# Minibinder design against Escherichia coli YrbL

The target is the uncharacterized protein YrbL from Escherichia coli.

Target sequence: MIRLSEQSPLGTGRHRKCYAHPEDAQRCIKIVYHRGDGGDKEIRRELKYYAHLGRRLKDWSGIPRYHGTVETDCGTGYVYDVIADFDGKPSITLTEFAEQCRYEEDIAQLRQLLKQLKRYLQDNRIVTMSLKPQNILCHRISESEVIPVVCDNIGESTLIPLATWSKWCCLRKQERLWKRFIAQPALAIALQKDLQPRESKTLALTSREA

Starting binder sequence: DDRRERRLEKYRRLEEMRRAWKKQNPGAPSGFGQYSAFKAYLEAQGRYDFMEFFDDDDDDDDD

In silico complex, binder last:
Amino acid sequence: MIRLSEQSPLGTGRHRKCYAHPEDAQRCIKIVYHRGDGGDKEIRRELKYYAHLGRRLKDWSGIPRYHGTVETDCGTGYVYDVIADFDGKPSITLTEFAEQCRYEEDIAQLRQLLKQLKRYLQDNRIVTMSLKPQNILCHRISESEVIPVVCDNIGESTLIPLATWSKWCCLRKQERLWKRFIAQPALAIALQKDLQPRESKTLALTSREA
Amino acid sequence: DDRRERRLEKYRRLEEMRRAWKKQNPGAPSGFGQYSAFKAYLEAQGRYDFMEFFDDDDDDDDD
Repeated sequence: MIRLSEQSPLGTGRHRKCYAHPEDAQRCIKIVYHRGDGGDKEIRRELKYYAHLGRRLKDWSGIPRYHGTVETDCGTGYVYDVIADFDGKPSITLTEFAEQCRYEEDIAQLRQLLKQLKRYLQDNRIVTMSLKPQNILCHRISESEVIPVVCDNIGESTLIPLATWSKWCCLRKQERLWKRFIAQPALAIALQKDLQPRESKTLALTSREA
Repeated sequence: DDRRERRLEKYRRLEEMRRAWKKQNPGAPSGFGQYSAFKAYLEAQGRYDFMEFFDDDDDDDDD
């Protein structure tokens, strides 16, 4: 039985707490509280969708893997991959990334992340009702490579999983969700910024001529 | 449209509040837990006027 009661959680949500796995640094353990209103529904929906994905998904680079349950002194724990950058630092959210853009190159990288995310979800027929910038991590896999990872509330909210069964239904639902996602203020504001290159090559050339 | 512009301006004010909150709380989580902690902070301050930016759409009318 795993002891969690002696550590502080990595994060606390409305229905779940997330703890570092004390025996495996590459994993975390999520504990669900019963609130009567949503905790049980949320985890059941997520696990059902993970079971479906487990039967067909080959490329797990864009969502954390689920590894089953363990018994803890805080109740049943749900084990997932920890998403951390290659240097061990926590990955920042897409919201944080968008808010920190200072140069034109940063916006170009933001656009590339969005393109990668859209392609990944479409190619793998993944639907998430919580497609929001705060639920996307910018996972640095090397000094130069960053990939988007969907980290929370993955799954269809429907009792009839039509998007899961039909390619056309999935694409239609994804297009609707994507349109709402791109319109989120964090992304809209960042993509509207009129930023400069990190180095102004034009000004540098002019200065050398003086 | 005018409503979109007002919503974006309201979000810029939210960004300012989040930056100030982070400066006052250097131990605040980053990444996954940051939005939950900041949402709880806003609720404690009575700032329910910003909750529209934290709503998850758990139900889909296409369901």

All structures and outcomes here are computed predictions about the binding interface, not measurements.

## Trial 1: R18A+G31Y+D63Y

Binder R18 and D63 form salt bridges with target E99 and K173, respectively, while loop residue G31 grazes target S91, T93 and E96. The predicted consequence of these swaps is that binding worsens, so the starting design remains the incumbent.

Y31 rests against target L10, V82, P90 and L137, but both salt bridges vanish, as does one from D62 to target R176. The added packing probably cannot repay the lost charge pairs.

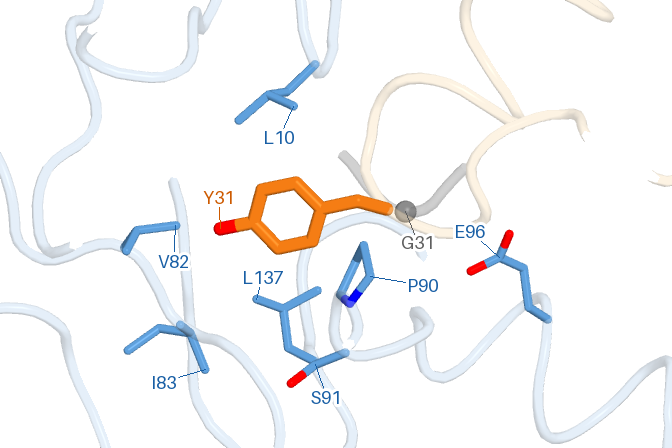
G31Y near target L10, V82, P90 and L137, with the old side chain gray, the new one orange and target residues blue. In every panel, a dashed line is a polar contact in that particular model; the text follows the consensus of the predictions, so the two can differ.

## Trial 2: R12V+E15L+G31N

On the binder's first helix, R12 lies against target I189 and E15 against the like-charged target E99; G31 skims the target surface. Applied to this binder, the swaps are predicted to be highly detrimental to binding, and are dropped.

No reliable pose emerges, so contacts cannot show which swap is responsible.

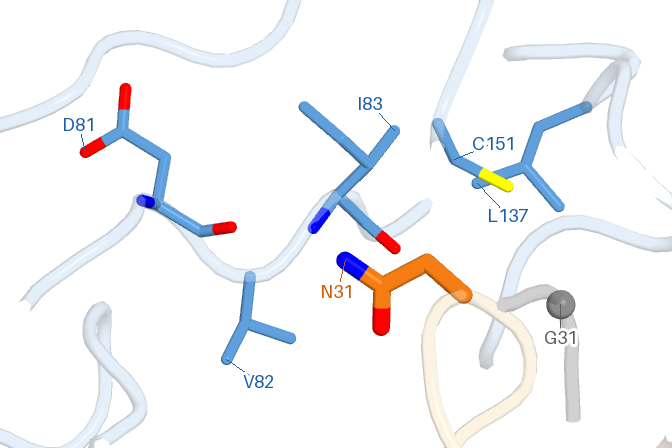
G31N near target V82, I83 and L137, with the old binder laid onto the new pose.

## Trial 3: Y35Q

Y35, on the binder's second helix, sits against target T95 and Q134. For Y35Q, the model expects binding to rise sharply, and this design becomes the incumbent.

Q35 retains the contact with target Q134, and neighboring Q34 now nestles against target E96, although D62 loses its salt bridge to target R176. A slimmer, flexible amide probably suits this polar patch better than an aromatic ring.

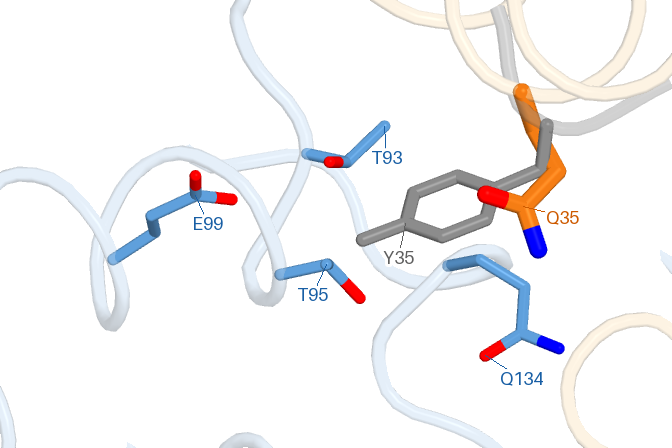
Y35Q among target T93, T95, E99 and Q134.

## Trial 4: Y11L+R19N+S30N

Binder Y11 covers target P185, A186 and I189, R19 is near the like-charged target K193, and S30 brushes target P90 and E96. Bearing these swaps, the binder is predicted to bind far less strongly, and the incumbent stays.

The binder cannot be placed with confidence. Removing the Y11 ring from a hydrophobic patch is a plausible cause, though it is not tested alone.

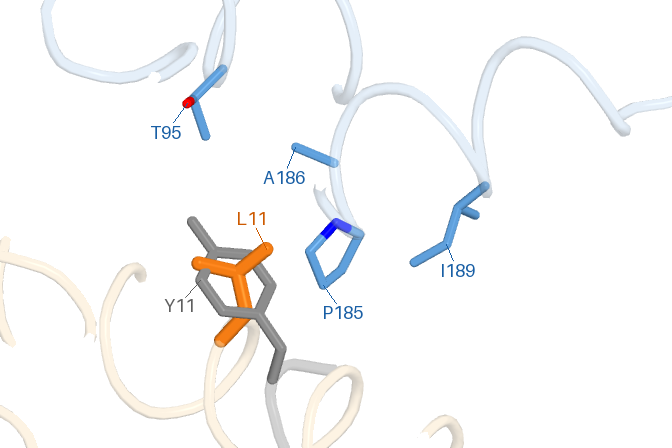
Y11L beside target T95, P185, A186 and I189.

## Trial 5: D1M+S30P+D57K

Binder D1 has no lasting target contact, S30 lightly meets target P90 and E96, and D57 in the tail forms a salt bridge with target R14. As a consequence of these swaps, predicted binding improves, and all three are carried forward.

P30 settles against target P90, M1 remains free, and K57 only grazes target R14, S130 and K132. D55 loses its backbone hydrogen bond to target K132. Proline may stiffen the loop while adding nonpolar contact, but its share of the gain is unknown.

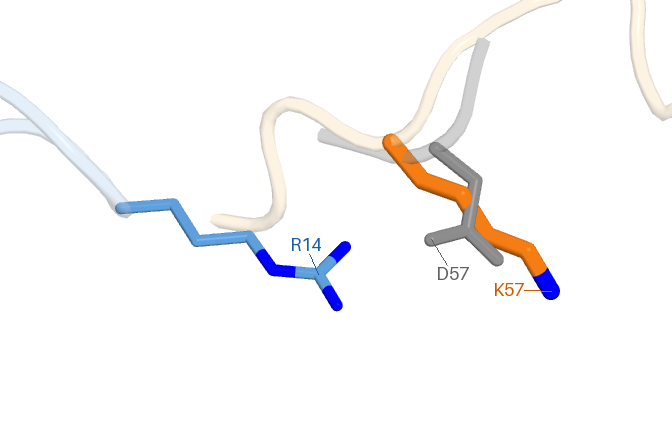
D57K beside target R14.

## Trial 6: E15I

Binder E15 presses against target E99, putting two negative charges together. Applied to this binder, E15I is predicted to be neutral for binding, and is not kept.

I15 touches target E99 and I189. R19 gains a hydrogen bond to the backbone of target E99 but approaches target R102, so one repulsion may replace another.

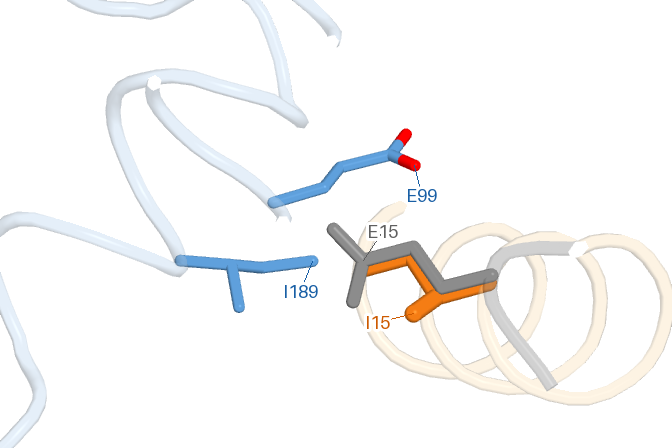
E15I with target E99 and I189.

## Trial 7: F32Y+K39R+D55S

Binder F32 nestles among target T93, L137 and C151, K39 has no steady partner, and the D55 backbone hydrogen-bonds to target Q134. For these swaps, the model expects binding to fall, leaving the incumbent in place.

The pose shifts, Y32 makes only glancing contacts, and Q34 lets go of target E96. The S55 backbone bonds to target K132, while R39 stays free. The tyrosine hydroxyl may fit poorly in the largely nonpolar site around target L137.

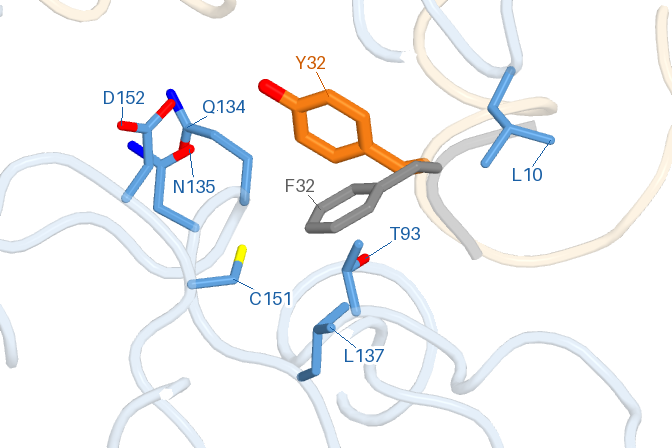
F32Y among target T93, N135, L137 and C151.

## Trial 8: L8V+R12H+K22N

Binder L8 contacts target P185 and I189, R12 leans on target I189 and hydrogen-bonds to target Q192, and K22 just reaches target Q100. With these swaps, the binder is expected to bind much less strongly, and they are discarded.

The resulting pose is uncertain. Shortening both L8 and R12 may loosen the first helix's hold around target I189.

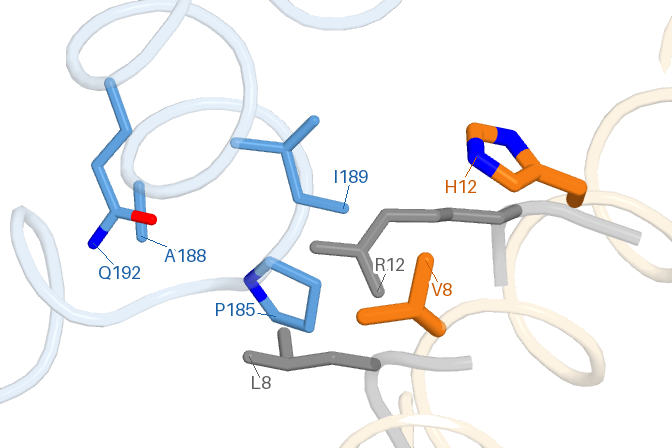
L8V+R12H facing target P185, A188, I189 and Q192.

## Trial 9: F32L+K57S+D62H

Binder F32 lies against target T93, L137 and C151, K57 skims target R14, S130 and K132, and D62 rests on target R180. The computed result of these swaps is that binding holds, and the incumbent is retained.

L32 contacts target L137, C151 and I154, H62 stays on target R180, and S57 remains peripheral. Leucine appears to be an adequate nonpolar substitute for phenylalanine here.

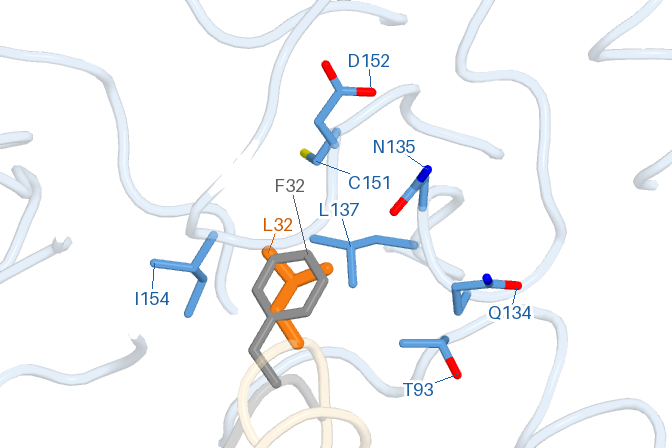
F32L among target T93, L137, C151 and I154.

## Trial 10: R4Q+L8I+E15I

Binder R4 hydrogen-bonds to the backbone of target A183, L8 touches target P185 and I189, and E15 abuts target E99. Together, the swaps are predicted to be neutral for binding, and are not adopted.

Each new side chain keeps its predecessor's partners. The pose moves, bringing K22 to target A210 and P30 to target R208 while separating Q34 from target E96. These gains and losses may cancel.

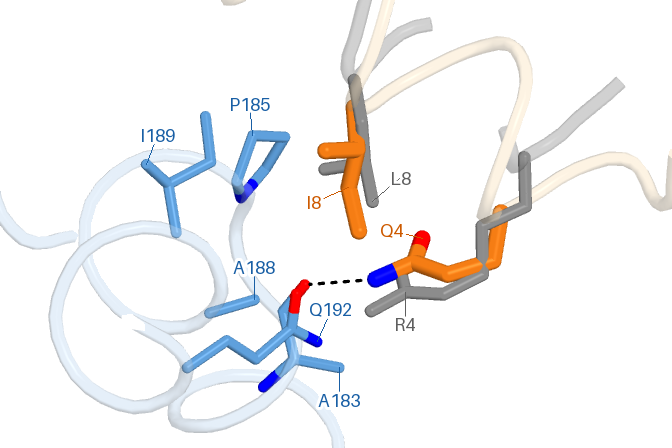
R4Q+L8I near target A183, P185 and I189.

## Trial 11: R4Q+M51L+D56N

Binder R4 bonds to the backbone of target A183, and M51 has no stable target contact. D56 hydrogen-bonds to target N135 but lies near the acidic target D152. For these swaps, the model expects binding to rise slightly, giving a new incumbent.

N56 hydrogen-bonds to both target Q134 and N135, Q4 preserves the backbone bond, and L51 stays off the interface. Binder F53 also meets target P185. Removing a repulsive charge while retaining hydrogen bonding could explain the small gain, although D56N is not isolated.

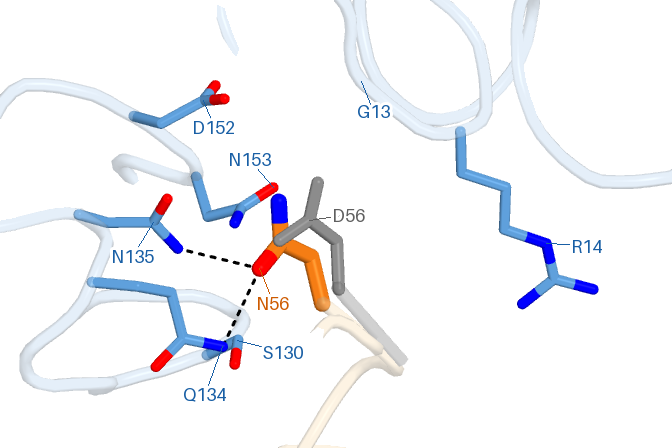
D56N near target Q134, N135 and D152.

## Trial 12: G33Q+E52S+D55S

Binder G33 brushes target L10, E52 has no regular partner, and D55 now forms a salt bridge with target R14. Bearing these swaps, the binder has about the same predicted binding strength, so the incumbent stands.

Q33 and S52 add no firm contact, and S55 trades the salt bridge for a backbone bond to target K132. New hydrogen bonds, including Q35 to target N153, may offset losses such as Q34 to target E96.

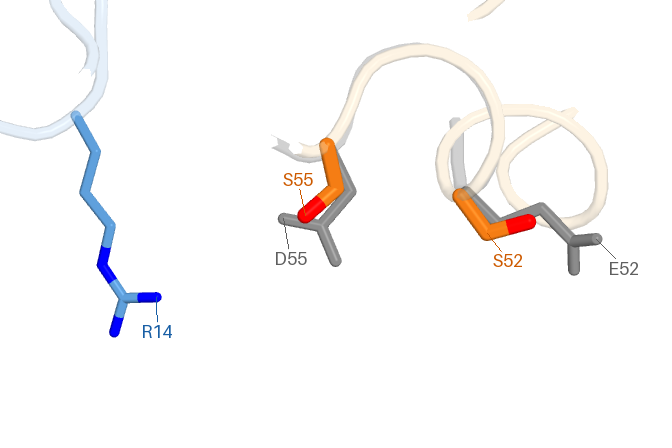
E52S+D55S shown with target R14.

## Trial 13: Y11M+R19K+D55S

Binder Y11 spans target P185, A186 and I189, R19 has no steady target contact, and D55 pairs with target R14. The predicted consequence is that binding worsens greatly, and the swaps are set aside.

No dependable pose is found. D55S is tolerated in trial 12 and R19K is conservative, which points to the loss of the Y11 ring, as in trial 4. Both trials also change R19, however.

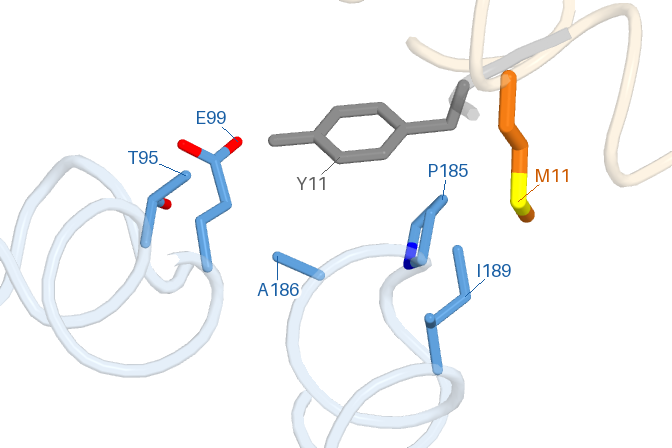
Y11M beside target P185, A186 and I189.

## Trial 14: D59Q+D62Q+D63P

In the binder's tail, D59 hydrogen-bonds to target M129 and S130 and forms salt bridges with target K132 and R180. D62 also pairs with target R180, while D63 is free. Applied to the incumbent, the swaps are predicted to be neutral for binding, and are not kept.

In a shifted pose, Q59 disengages while Q62 and P63 lie against target L159. Losing so much polar contact at no evident cost suggests that the tail can settle in alternative ways.

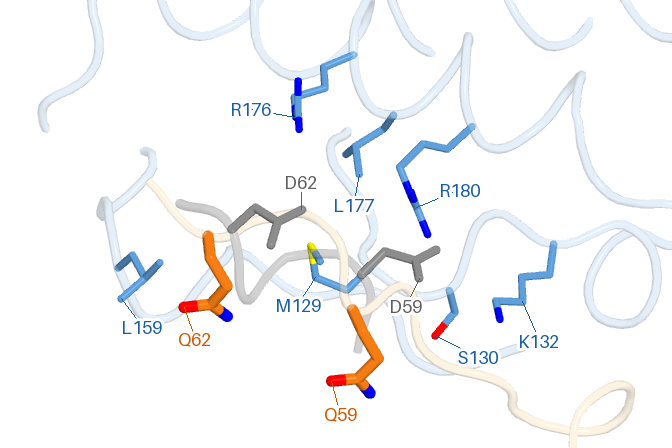
D59Q+D62Q near target M129, S130, K132, L159 and R180.

## Trial 15: G31S+F53W+N56H

The binder's G31 backbone hydrogen-bonds to target E96, F53 touches target P185, and N56 bonds to target Q134 and N135. For these swaps, the model expects binding to fall steeply, and the incumbent stays.

The binder has no convincing placement. Every swap adds bulk, and the loop may need glycine's backbone freedom, but the causes cannot be separated.

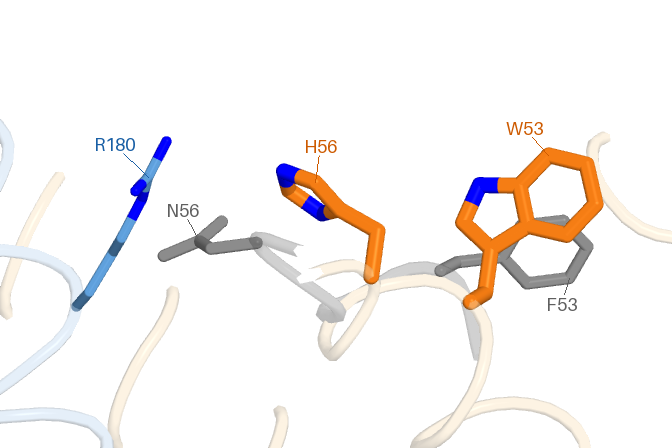
F53W+N56H with target R180, the old binder laid onto the new pose.

## Trial 16: D58P

Binder D58 rests on target M129 and hydrogen-bonds to target S157. Bearing D58P, the binder is predicted to bind with essentially unchanged strength, and the swap is not adopted.

P58 only skims target E42, M129, S130 and N153, and some packing is lost elsewhere, while K57 moves against target R14. The contacts do not readily explain the neutral result.

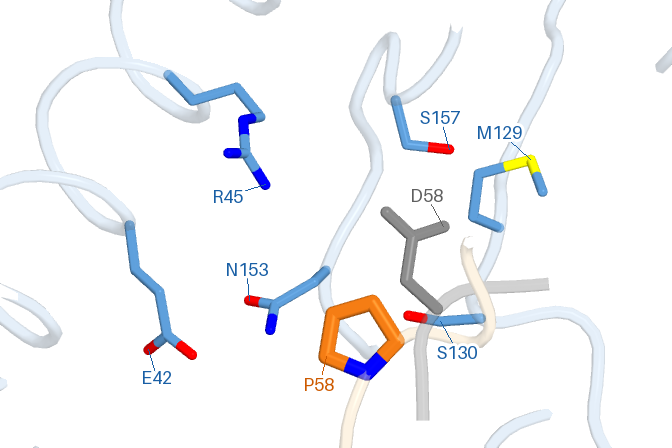
D58P near target E42, M129, S130 and S157.

## Trial 17: L8I+E16D+K57E

Binder L8 sits on target P185 and I189, E16 has no persistent target contact, and the K57 backbone bonds to target S130. The modelled result is that binding holds, so the incumbent is unchanged.

I8 keeps the same partners, D16 remains free, and the E57 backbone bonds to target K132. Position 57 probably tolerates charge reversal because it interacts mainly through its backbone.

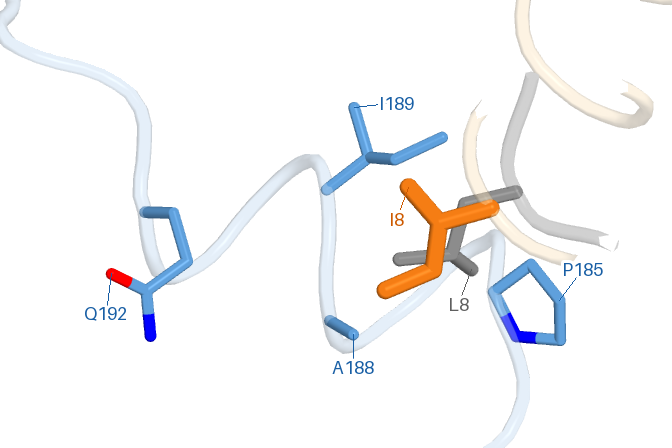
L8I facing target P185, A188, I189 and Q192.

## Trial 18: R18Y

Binder R18 lies along target E99 and forms a salt bridge with it. Applied to this binder, R18Y is predicted to be severely detrimental to binding, and is rejected.

Y18 still touches target E99 but cannot pair with its charge. The pose shifts, P30 and F32 lose contact with target P90 and T93, respectively, and R19 nears the like-charged target R102 and K193. The salt bridge probably helps position the whole binder.

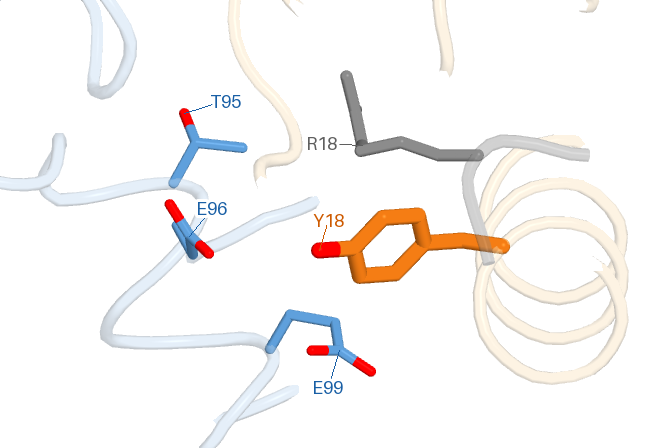
R18Y beside target T95, E96 and E99.

## Trial 19: G31H+Q35Y+S36R

The binder's G31 backbone bonds to target E96, Q35 touches target Q134, and S36 hydrogen-bonds to the backbone of target T12. For these swaps, the model expects binding to fall sharply, and the incumbent remains.

No trustworthy pose results. Reversing the favorable swap of trial 3 likely contributes, and larger residues at 31 and 36 may crowd the interface.

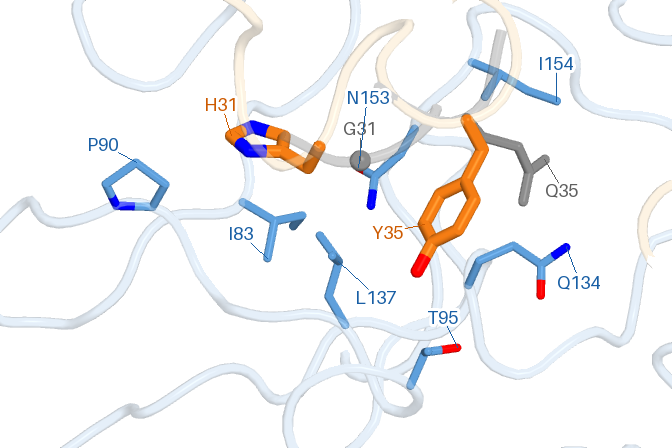
G31H+Q35Y near target P90, T95, Q134 and L137, with the old binder laid onto the new pose.

## Final design and what the target wants

The best design comes from trial 11. It carries D1M+R4Q+S30P+Y35Q+M51L+D56N+D57K, has a confidently modelled interface, and is predicted to bind far better than the start.

Final binder sequence: MDRQERRLEKYRRLEEMRRAWKKQNPGAPPGFGQQSAFKAYLEAQGRYDFLEFFDNKDDDDDD

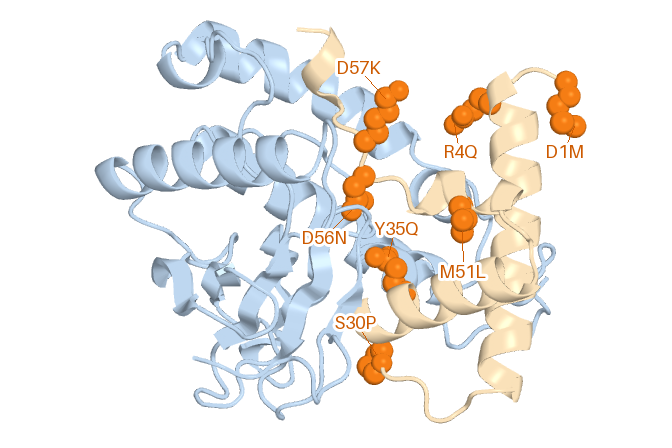
The final complex, with the target pale blue, the binder pale orange and side chains that differ from the start as orange spheres.

Single swaps give the clearest lessons: the predictions favor arginine over tyrosine at binder position 18, paired with target E99, and glutamine over tyrosine at 35, beside target Q134. Combined swaps suggest covering target P185, A186 and I189 with tyrosine at 11, leucine or isoleucine at 8, and the long arginine side chain at 12.

Around the second helix, the predictions favor proline at 30 against target P90, glycine at 31 by target E96, and phenylalanine or leucine at 32 against target L137 and C151. In the tail, they lean toward a neutral amide at 56 for target Q134 and N135, while positions beyond it are more forgiving.

The changes to avoid are tyrosine at 18 or 35 and, on the less direct evidence of combined swaps, tyrosine at 32, replacing G31, or trimming Y11 or R12.